Mutating a minibinder against a bacterial winged helix protein

The target is a winged helix DNA-binding domain-containing protein from bacteria, or possibly one domain of it: MSNKEDIQFDYKELDDVIHARIRLAIMTILLTRGQTDFKTLKLKTNTTDGNLSTHLRKLENAKYIIVEKSFLNRKPITIYFVSDIGKKAYAIYLKRLEDLVSLNI

The starting binder has 75 residues: GSSSSSSRSARMARIKARIFKLLRKLDEAEARRRLGDEDDDDDDEEFMIEFLEELKEILRDAFRFLEKFADDDDD

The two are predicted to dock like this:
């Protein structure tokens, strides 16, 4: 008989900042595409300005992304990219998922 | 110096492969739970199925975004 305490699923070990549909998508886009502006992120994530802004703020508060003002064709533009801390957090998140699925769940 | 755009493509491929493998294993895990013993219906089983479905949705969104960027990256 299996003891369900032996299958201890620690949901809290999944990074709560990354473990969300839109935040995982944002991190994946930034890690694979590189520096990206708000308009492109909104288009690619198919969400609203407010929802995207809220989730970008959560990522910035966790220090997983960097927000920088820059210029494109002499126009001010805000760009986003993943910090070194964010790169490590994403890698840990994927590793935790891989560990989870190996628990014979 | 730093690696160029070819490093970006390689990173994308590695992340895509890891997410795909996770999705496949989650599908297998969910299938096992749905085909499992008919003994008891308990809250832990329902919780795990709901969790697996949510996790798959999260990972599917990331996977679909990677597929779209690989095809439509003209910038």
């Amino acid at each position: 008989m299996s003891n369900k305490e032996d299958i201890q699923f620690d949901y809290k070990e999944l990074d709560d900042v990354i473990h969300a549909r839109i935040r995982l998508a944002i991190m994946t886009i930034l890690l694979t595409r590189g520096q990206t502006d708000f308009k492109t992120l909104k288009l690619k994530t198919n969400t609203t300005d407010g929802n995207l802004s809220t989730h970008l703020r959560k990522l910035e508060n966790a220090k997983y992304i960097i927000v920088e003002k820059s210029f494109l064709n002499r126009k001010p533009i805000t760009i986003y990219f993943v910090s070194d801390i964010g790169k490590k957090a994403y890698a840990i998140y994927l590793k935790r998922l891989e560990d989870l699925v190996s628990l014979n769940i | 110096g730093s690696s160029s755009s070819s490093s970006r493509s390689a990173r994308m491929a590695r992340i895509k492969a890891r997410i795909f493998k996770l999705l496949r294993k989650l599908d297998e895990a969910e299938a096992r739970r749905r085909l499992g013993d008919e003994d008891d219906d308990d809250d832990d089983e329902e919780f795990m199925i709901e969790f697996l479905e949510e996790l798959k949705e999260i990972l599917r969104d990331a996977f679909r975004f990677l597929e779209k960027f690989a095809d439509d990256d003209d910038d």

The binder lays two helices across a largely nonpolar site. Its first helix runs from the target's Thr32 and Arg33, past Tyr90, Leu97 and Val101, to Ile105. Its second covers the target's Leu24, Ala25, Thr28 and Ile29 and also reaches Ile105. The target's Arg21 and Glu98 take part in salt bridges.

All structures and outcomes here are computed, with each mutation's effect inferred from a predicted interface rather than measured. Each mutant is made from, and compared with, the best design so far, and only improvements are carried forward.

Mutant 1. Do alanine in place of Leu35 and glutamine in place of Met48 give the binder better affinity? Result: No, poorer predicted affinity. Leu35 has no steady partner, while Met48 rests against the target's Ile105. Making that contact polar may be the cost, but the mutant cannot be placed reliably on the target, so its contacts are unknown.

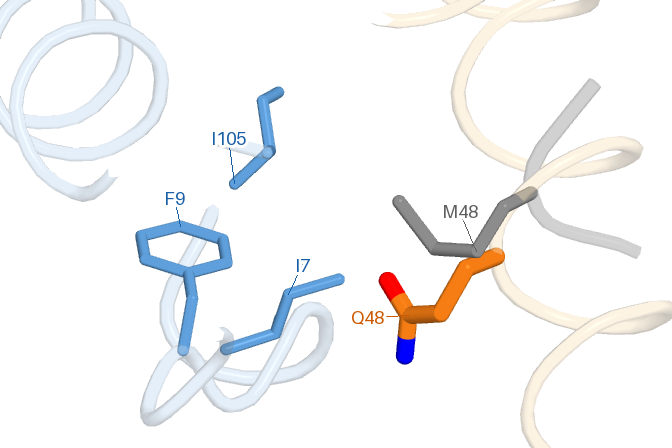
Glutamine (orange) in place of Met48 (gray), with the target's Ile7, Phe9 and Ile105 (blue). In every panel, a dashed line is a polar contact in that particular model; some don't hold up in repeat predictions, and the text doesn't count them.

Mutant 2. In what direction, if any, do glutamate in place of Leu22 and phenylalanine in place of Arg32 move binding? Result: Sharply downward, in the prediction. Leu22, midway along the first helix, nestles among the target's Leu97, Glu98 and Val101, whereas Arg32 only grazes the target's Ile105. No dependable bound arrangement emerges. A negative charge probably suits neither nonpolar neighbours nor a nearby glutamate, though the two mutations are not separated.

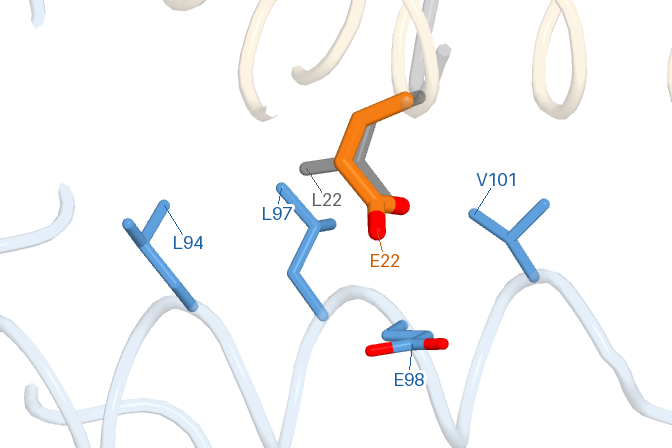
Glutamate in place of Leu22, with the target's Leu97, Glu98 and Val101.

Mutant 3. So with leucine in place of Phe65, does binding go down? Result: No, predicted binding goes up. On the second helix, phenylalanine touches the target's Ala25, Lys44 and Thr45. Leucine keeps Ala25 and Lys44 and trades Thr45 for Ile29, plausibly a better match for an aliphatic side chain. Leu65 is carried forward.

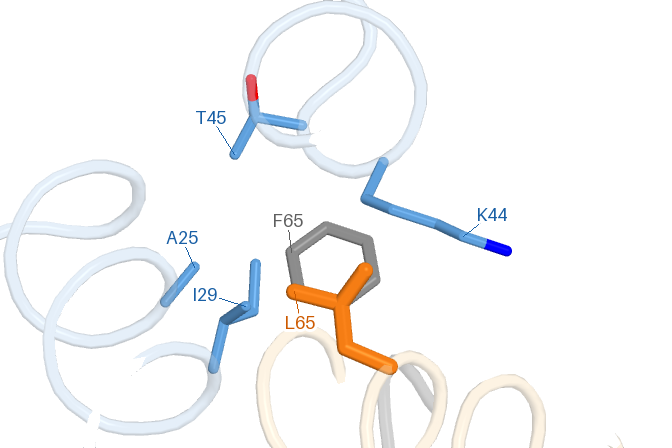
Leucine in place of Phe65, with the target's Ala25, Ile29, Lys44 and Thr45.

Mutant 4. Do alanine in place of Arg8 and isoleucine in place of Leu65 raise, lower or preserve binding? Result: They lower it, as modelled. Arg8 lies against the target's Arg33 and hydrogen-bonds to its backbone, while alanine merely brushes the target's Thr32. Isoleucine keeps the target's Ala25 and Ile29 but misses Lys44. Either loss could be responsible.

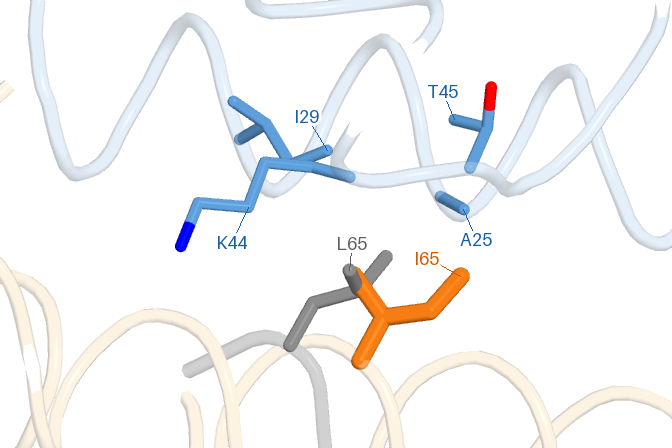
Isoleucine in place of Leu65, with the target's Ala25, Ile29 and Lys44.

Mutant 5. Do phenylalanine in place of Leu65 and proline in place of Asp74 improve affinity? Result: No, computed affinity is poorer. The restored ring meets the target's Ile29 and Lys44 but not Ala25. Some contacts appear elsewhere, but the binder's Arg11 loses its hydrogen bond to the backbone of the target's Leu31. Position 74 has no lasting contact either way, so the outcome fits the earlier preference for leucine, although proline may also disturb the helix end.

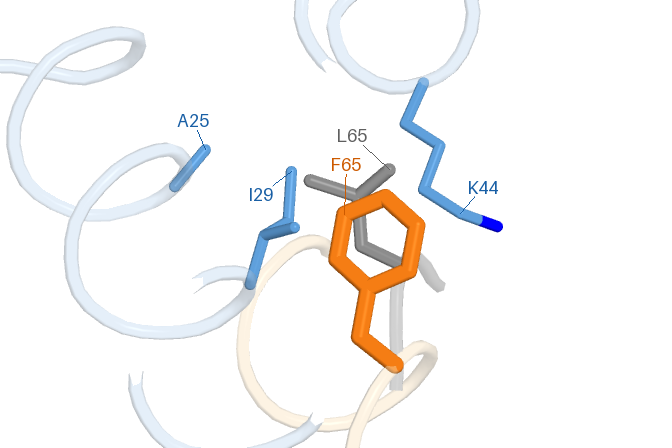
Phenylalanine in place of Leu65, with the target's Ala25, Ile29 and Lys44.

Mutant 6. Which way, if any, does binding move with phenylalanine in place of Ile19 and alanine in place of Glu57? Result: Far downward, by prediction. Ile19 hardly reaches the target's Tyr90, and Glu57 forms a salt bridge with the target's Arg21. The mutant's placement is uncertain. Alanine cannot make that bridge, and the larger ring may crowd its surroundings, but neither effect is isolated.

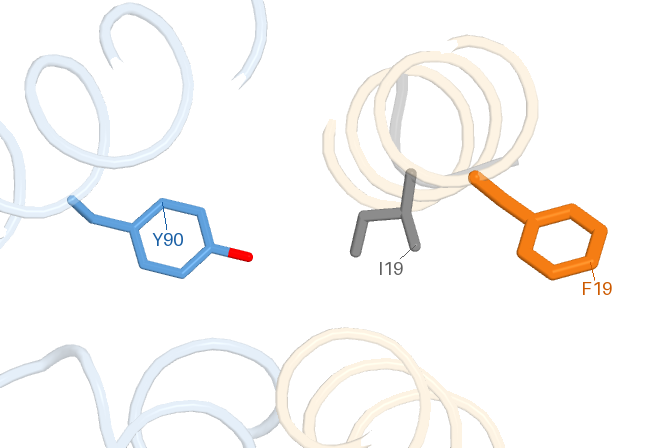
Phenylalanine in place of Ile19, laid onto the earlier design's pose, with the target's Tyr90.

Mutant 7. If we put tyrosine in place of Met12, does binding go down? Result: Yes, predicted binding drops. Both side chains sit against the target's Thr32 from early in the first helix, so the contacts do not explain the difference.

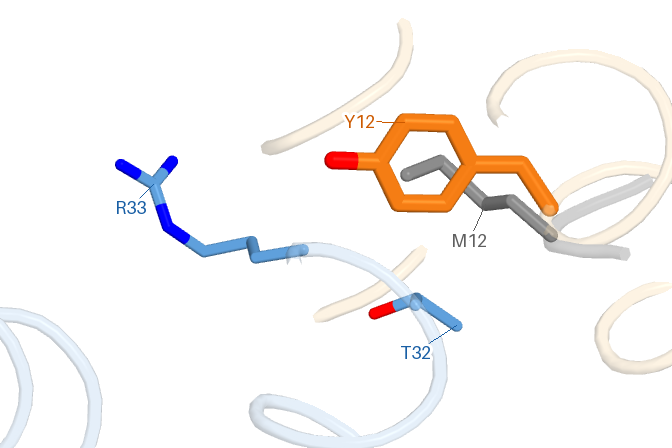
Tyrosine in place of Met12, with the target's Thr32 and Arg33.

Mutant 8. Is binding raised, lowered or preserved by serine in place of Ala62 and methionine in place of Phe69? Result: Raised, as computed. Serine keeps alanine's contact with the target's Leu24 and adds Thr28. Methionine, like the ring before it, meets the target's Ile29, Arg33 and Lys44. A small hydroxyl may suit the threonine, or a flexible chain may settle better than a ring. The gain comes even though the binder's Glu57 loses its salt bridge, and both mutations are kept.

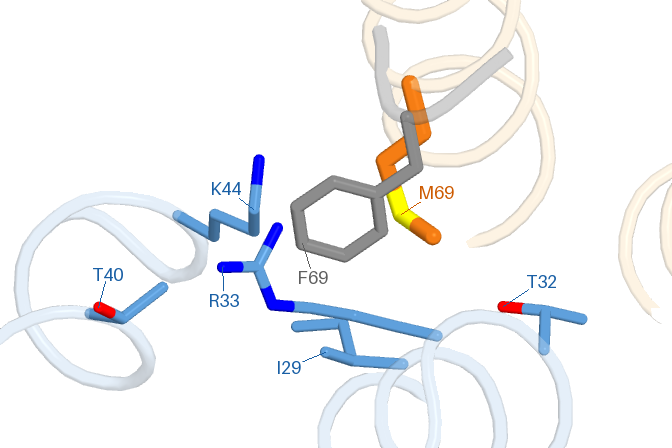
Methionine in place of Phe69, with the target's Ile29, Arg33 and Lys44.

Mutant 9. Do leucine in place of Ala29 and glutamate in place of Asp61 give better affinity than the best design so far has? Result: Yes, better predicted affinity. Alanine reaches only the target's Ile105, while leucine spans Val101, Asn104 and Ile105. Glutamate lies against the target's Arg21 without aspartate's salt bridge, and the binder's Met69 leaves the target's Arg33. Wider nonpolar coverage is a plausible but unisolated cause. Both mutations go forward.

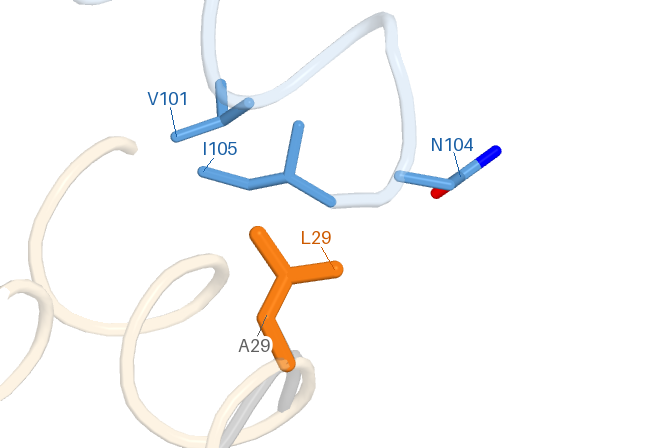
Leucine in place of Ala29, with the target's Val101, Asn104 and Ile105.

Mutant 10. In what direction, if any, do leucine in place of Lys25 and asparagine in place of Arg32 move binding? Result: Downward, as modelled. Leucine keeps the target's Val101 and adds Ile105, while position 32 has no steady partner before or after. However, the binder's Arg33 loses its hydrogen bond to the Ile105 backbone, and its Met48 and Leu52 lose their hold on that residue. The new contact may displace better ones.

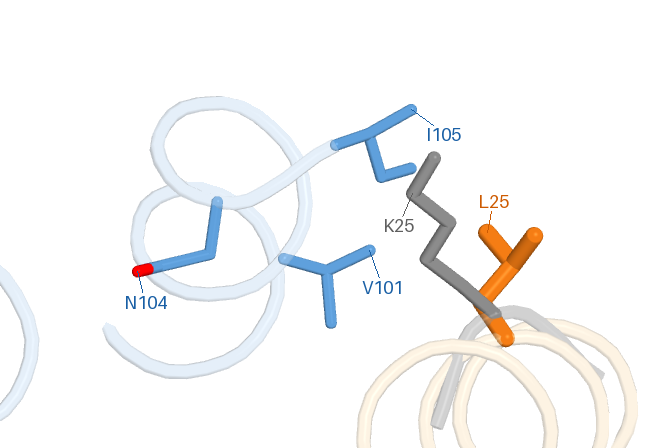
Leucine in place of Lys25, with the target's Val101, Asn104 and Ile105.

Mutant 11. So with asparagine in place of Ile58, does binding go down? Result: No, predicted binding holds about steady. Isoleucine covers the target's His19, Ala20, Arg21 and Leu24, whereas asparagine touches only Arg21 but hydrogen-bonds to it. That bond may offset the lost packing, though contacts shift elsewhere too. Without a gain, Ile58 stays.

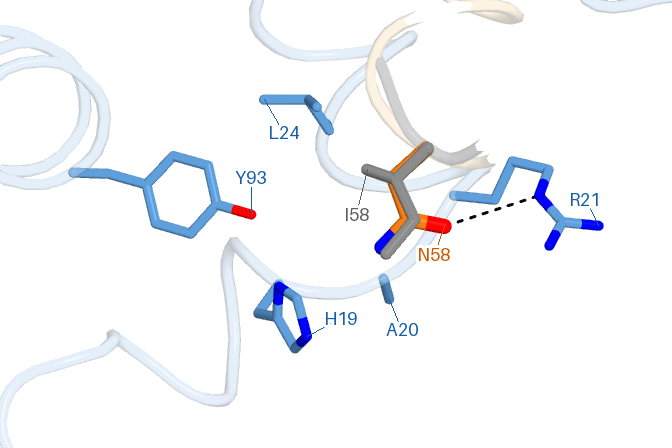
Asparagine in place of Ile58, with the target's His19, Ala20, Arg21 and Leu24.

Mutant 12. Do asparagine in place of Arg18 and methionine in place of Leu29 raise, lower or preserve binding? Result: They greatly lower predicted binding. Arg18 lies along the target's Leu94 and pairs its charge with Glu98, and the short, neutral asparagine scarcely reaches either. Methionine retains the target's Val101 and Ile105 but not Asn104. The lost salt bridge seems the likelier cause, although neither mutation is tried alone.

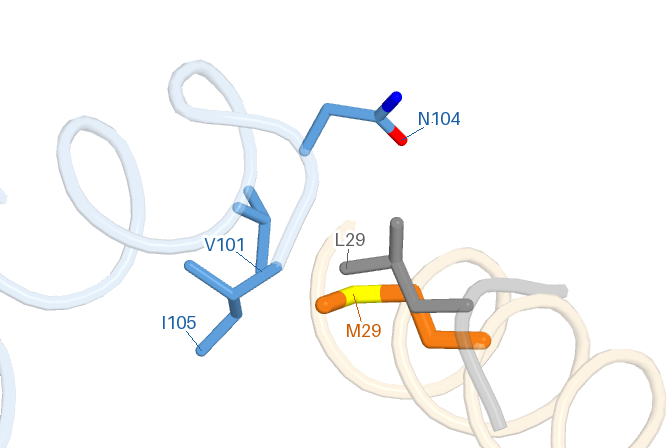
Methionine in place of Leu29, with the target's Val101, Asn104 and Ile105.

Mutant 13. Is affinity better with isoleucine in place of Leu22 and asparagine in place of Ile58? Result: No, it is expected to be poorer. Isoleucine keeps the target's Leu97 and Glu98 but loses Val101, and asparagine now touches the target's Arg21 without a hydrogen bond. Since asparagine alone is about neutral, suspicion falls on position 22, where branching nearer the backbone may spoil the fit.

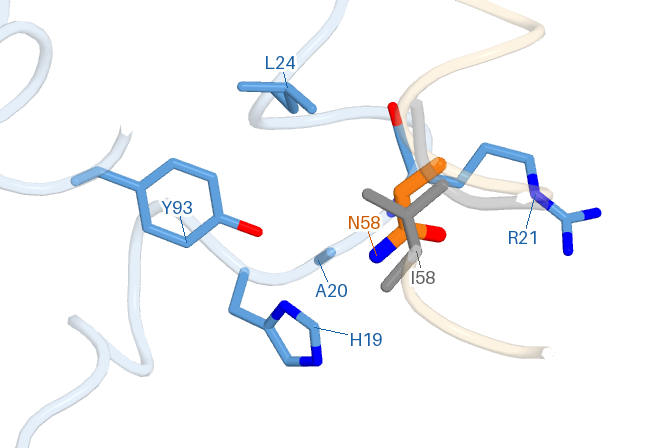
Asparagine in place of Ile58, with the target's His19, Arg21, Leu24 and Tyr93.

Mutant 14. Which way, if any, does phenylalanine in place of Leu66 move binding? Result: Steeply downward, in the prediction. Leu66, on the second helix, fits against the target's Thr28 and Thr32. The mutant yields no trustworthy complex to inspect, but a bulky, flat ring presumably fits this surface poorly.

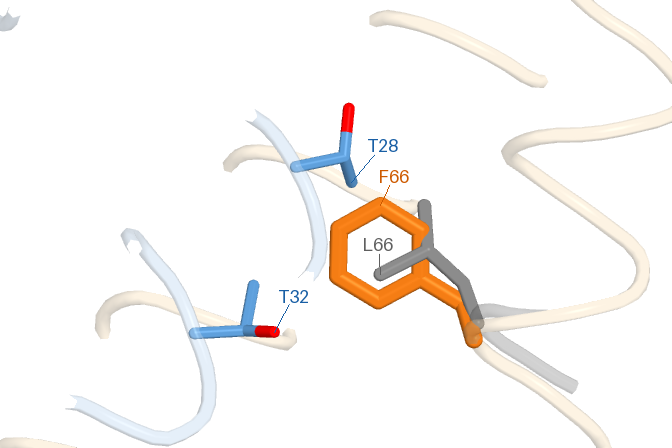
Phenylalanine in place of Leu66, with the target's Thr28 and Thr32.

Mutant 15. If we introduce only glutamine in place of Met48, does binding go down? Result: Yes, computed binding drops. Methionine's contact with the target's Ile105 gives way to a faint touch on Ile7, and the binder's Leu29, Arg33 and Leu52 also lose contacts with Ile105. Met48 appears to support a nonpolar cluster that an amide cannot, which may also explain mutant 1.

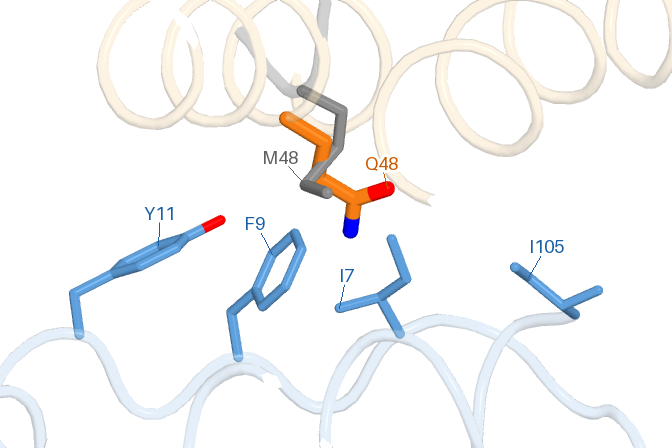
Glutamine in place of Met48, with the target's Ile7, Phe9, Tyr11 and Ile105.

Mutant 16. Is binding raised, lowered or preserved by leucine in place of Lys25 and tryptophan in place of Phe51? Result: Lowered, by prediction. Phe51 touches the target's Tyr11 and Leu100, and tryptophan keeps Tyr11 but exchanges Leu100 for Phe9 and Leu14. Leu25 again adds the target's Ile105, while the binder's Leu22 and Leu29 slip off the target's Val101. As in mutant 10, new contacts may cost established ones, though either mutation could be responsible.

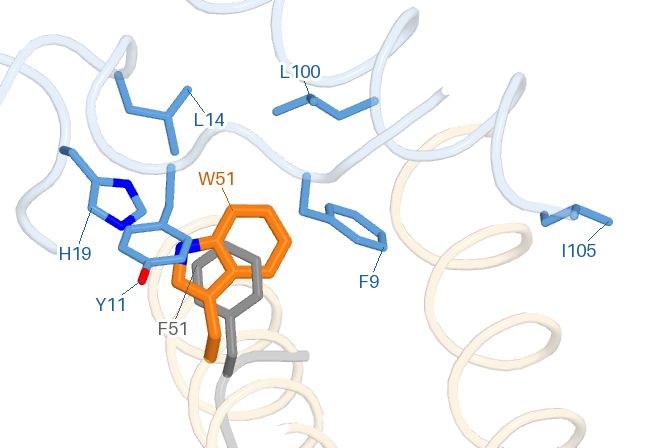
Tryptophan in place of Phe51, with the target's Phe9, Tyr11, Leu14 and Leu100.

Mutant 17. Do glutamine in place of Glu61 and phenylalanine in place of Leu66 give better affinity? Result: No, far poorer predicted affinity. Uncharged glutamine only skims the target's Arg21. The ring still meets the target's Thr28 and Thr32, but the binder's Ser62 loses a hydrogen bond to the target's Ala25 backbone, and the binder's Met69 leaves the target's Lys44. Given mutant 14, the ring could account for the fall, perhaps by wedging the helix away.

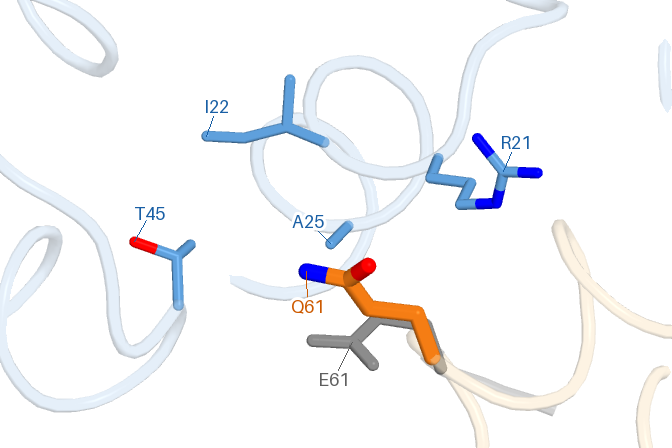
Glutamine in place of Glu61, with the target's Arg21, Ile22, Ala25 and Thr45.

Mutant 18. In what direction, if any, do tyrosine in place of Met12 and glutamine in place of Met48 move binding? Result: Downward, as modelled. Tyrosine keeps the contact with the target's Thr32, while glutamine finds no lasting partner, and the binder's Arg33 and Leu52 lose contacts with the target's Ile105. Each mutation is unfavorable alone, and pairing them brings no rescue.

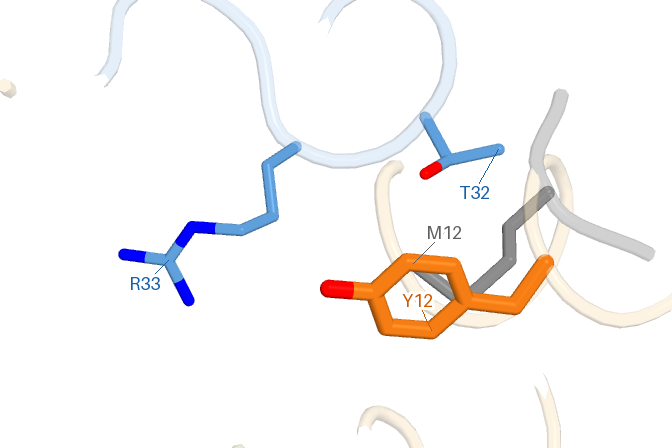
Tyrosine in place of Met12, with the target's Thr32 and Arg33.

The best design overall is mutant 9, predicted to bind far better than the start. It carries Leu29, Glu61, Ser62, Leu65 and Met69: GSSSSSSRSARMARIKARIFKLLRKLDELEARRRLGDEDDDDDDEEFMIEFLEELKEILRESFRLLEKMADDDDD

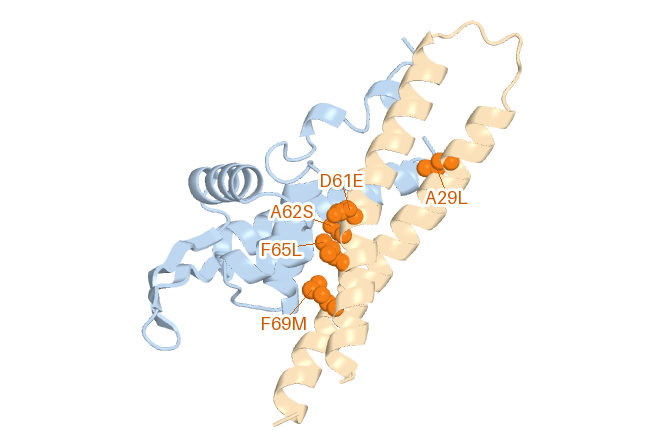
The final complex, with the target pale blue, the binder pale orange and the side chains that differ from the start as orange spheres.

What, then, does this target want? Around its Leu97, Val101 and Ile105, the predictions favor a nonpolar cluster built from the binder's Leu22, Leu29, Met48 and Leu52. Along the target's stretch from Leu24 to Thr32, they favor a small residue at binder position 62, leucines at 65 and 66, and methionine at 69. Of the gains, only that of Leu65 is isolated, since the others arrive in pairs.

The predictions also favor keeping the binder's Arg18 beside the target's Glu98 and its Arg8 at the backbone of the target's Arg33, again on paired evidence. Opposite the target's Arg21, binder position 58 accepts isoleucine or asparagine, and the best design does without the original salt bridges. The predictions argue against phenylalanine at 66 especially, and against phenylalanine at 65, tyrosine at 12, glutamine at 48 and probably a negative charge or different branching at 22.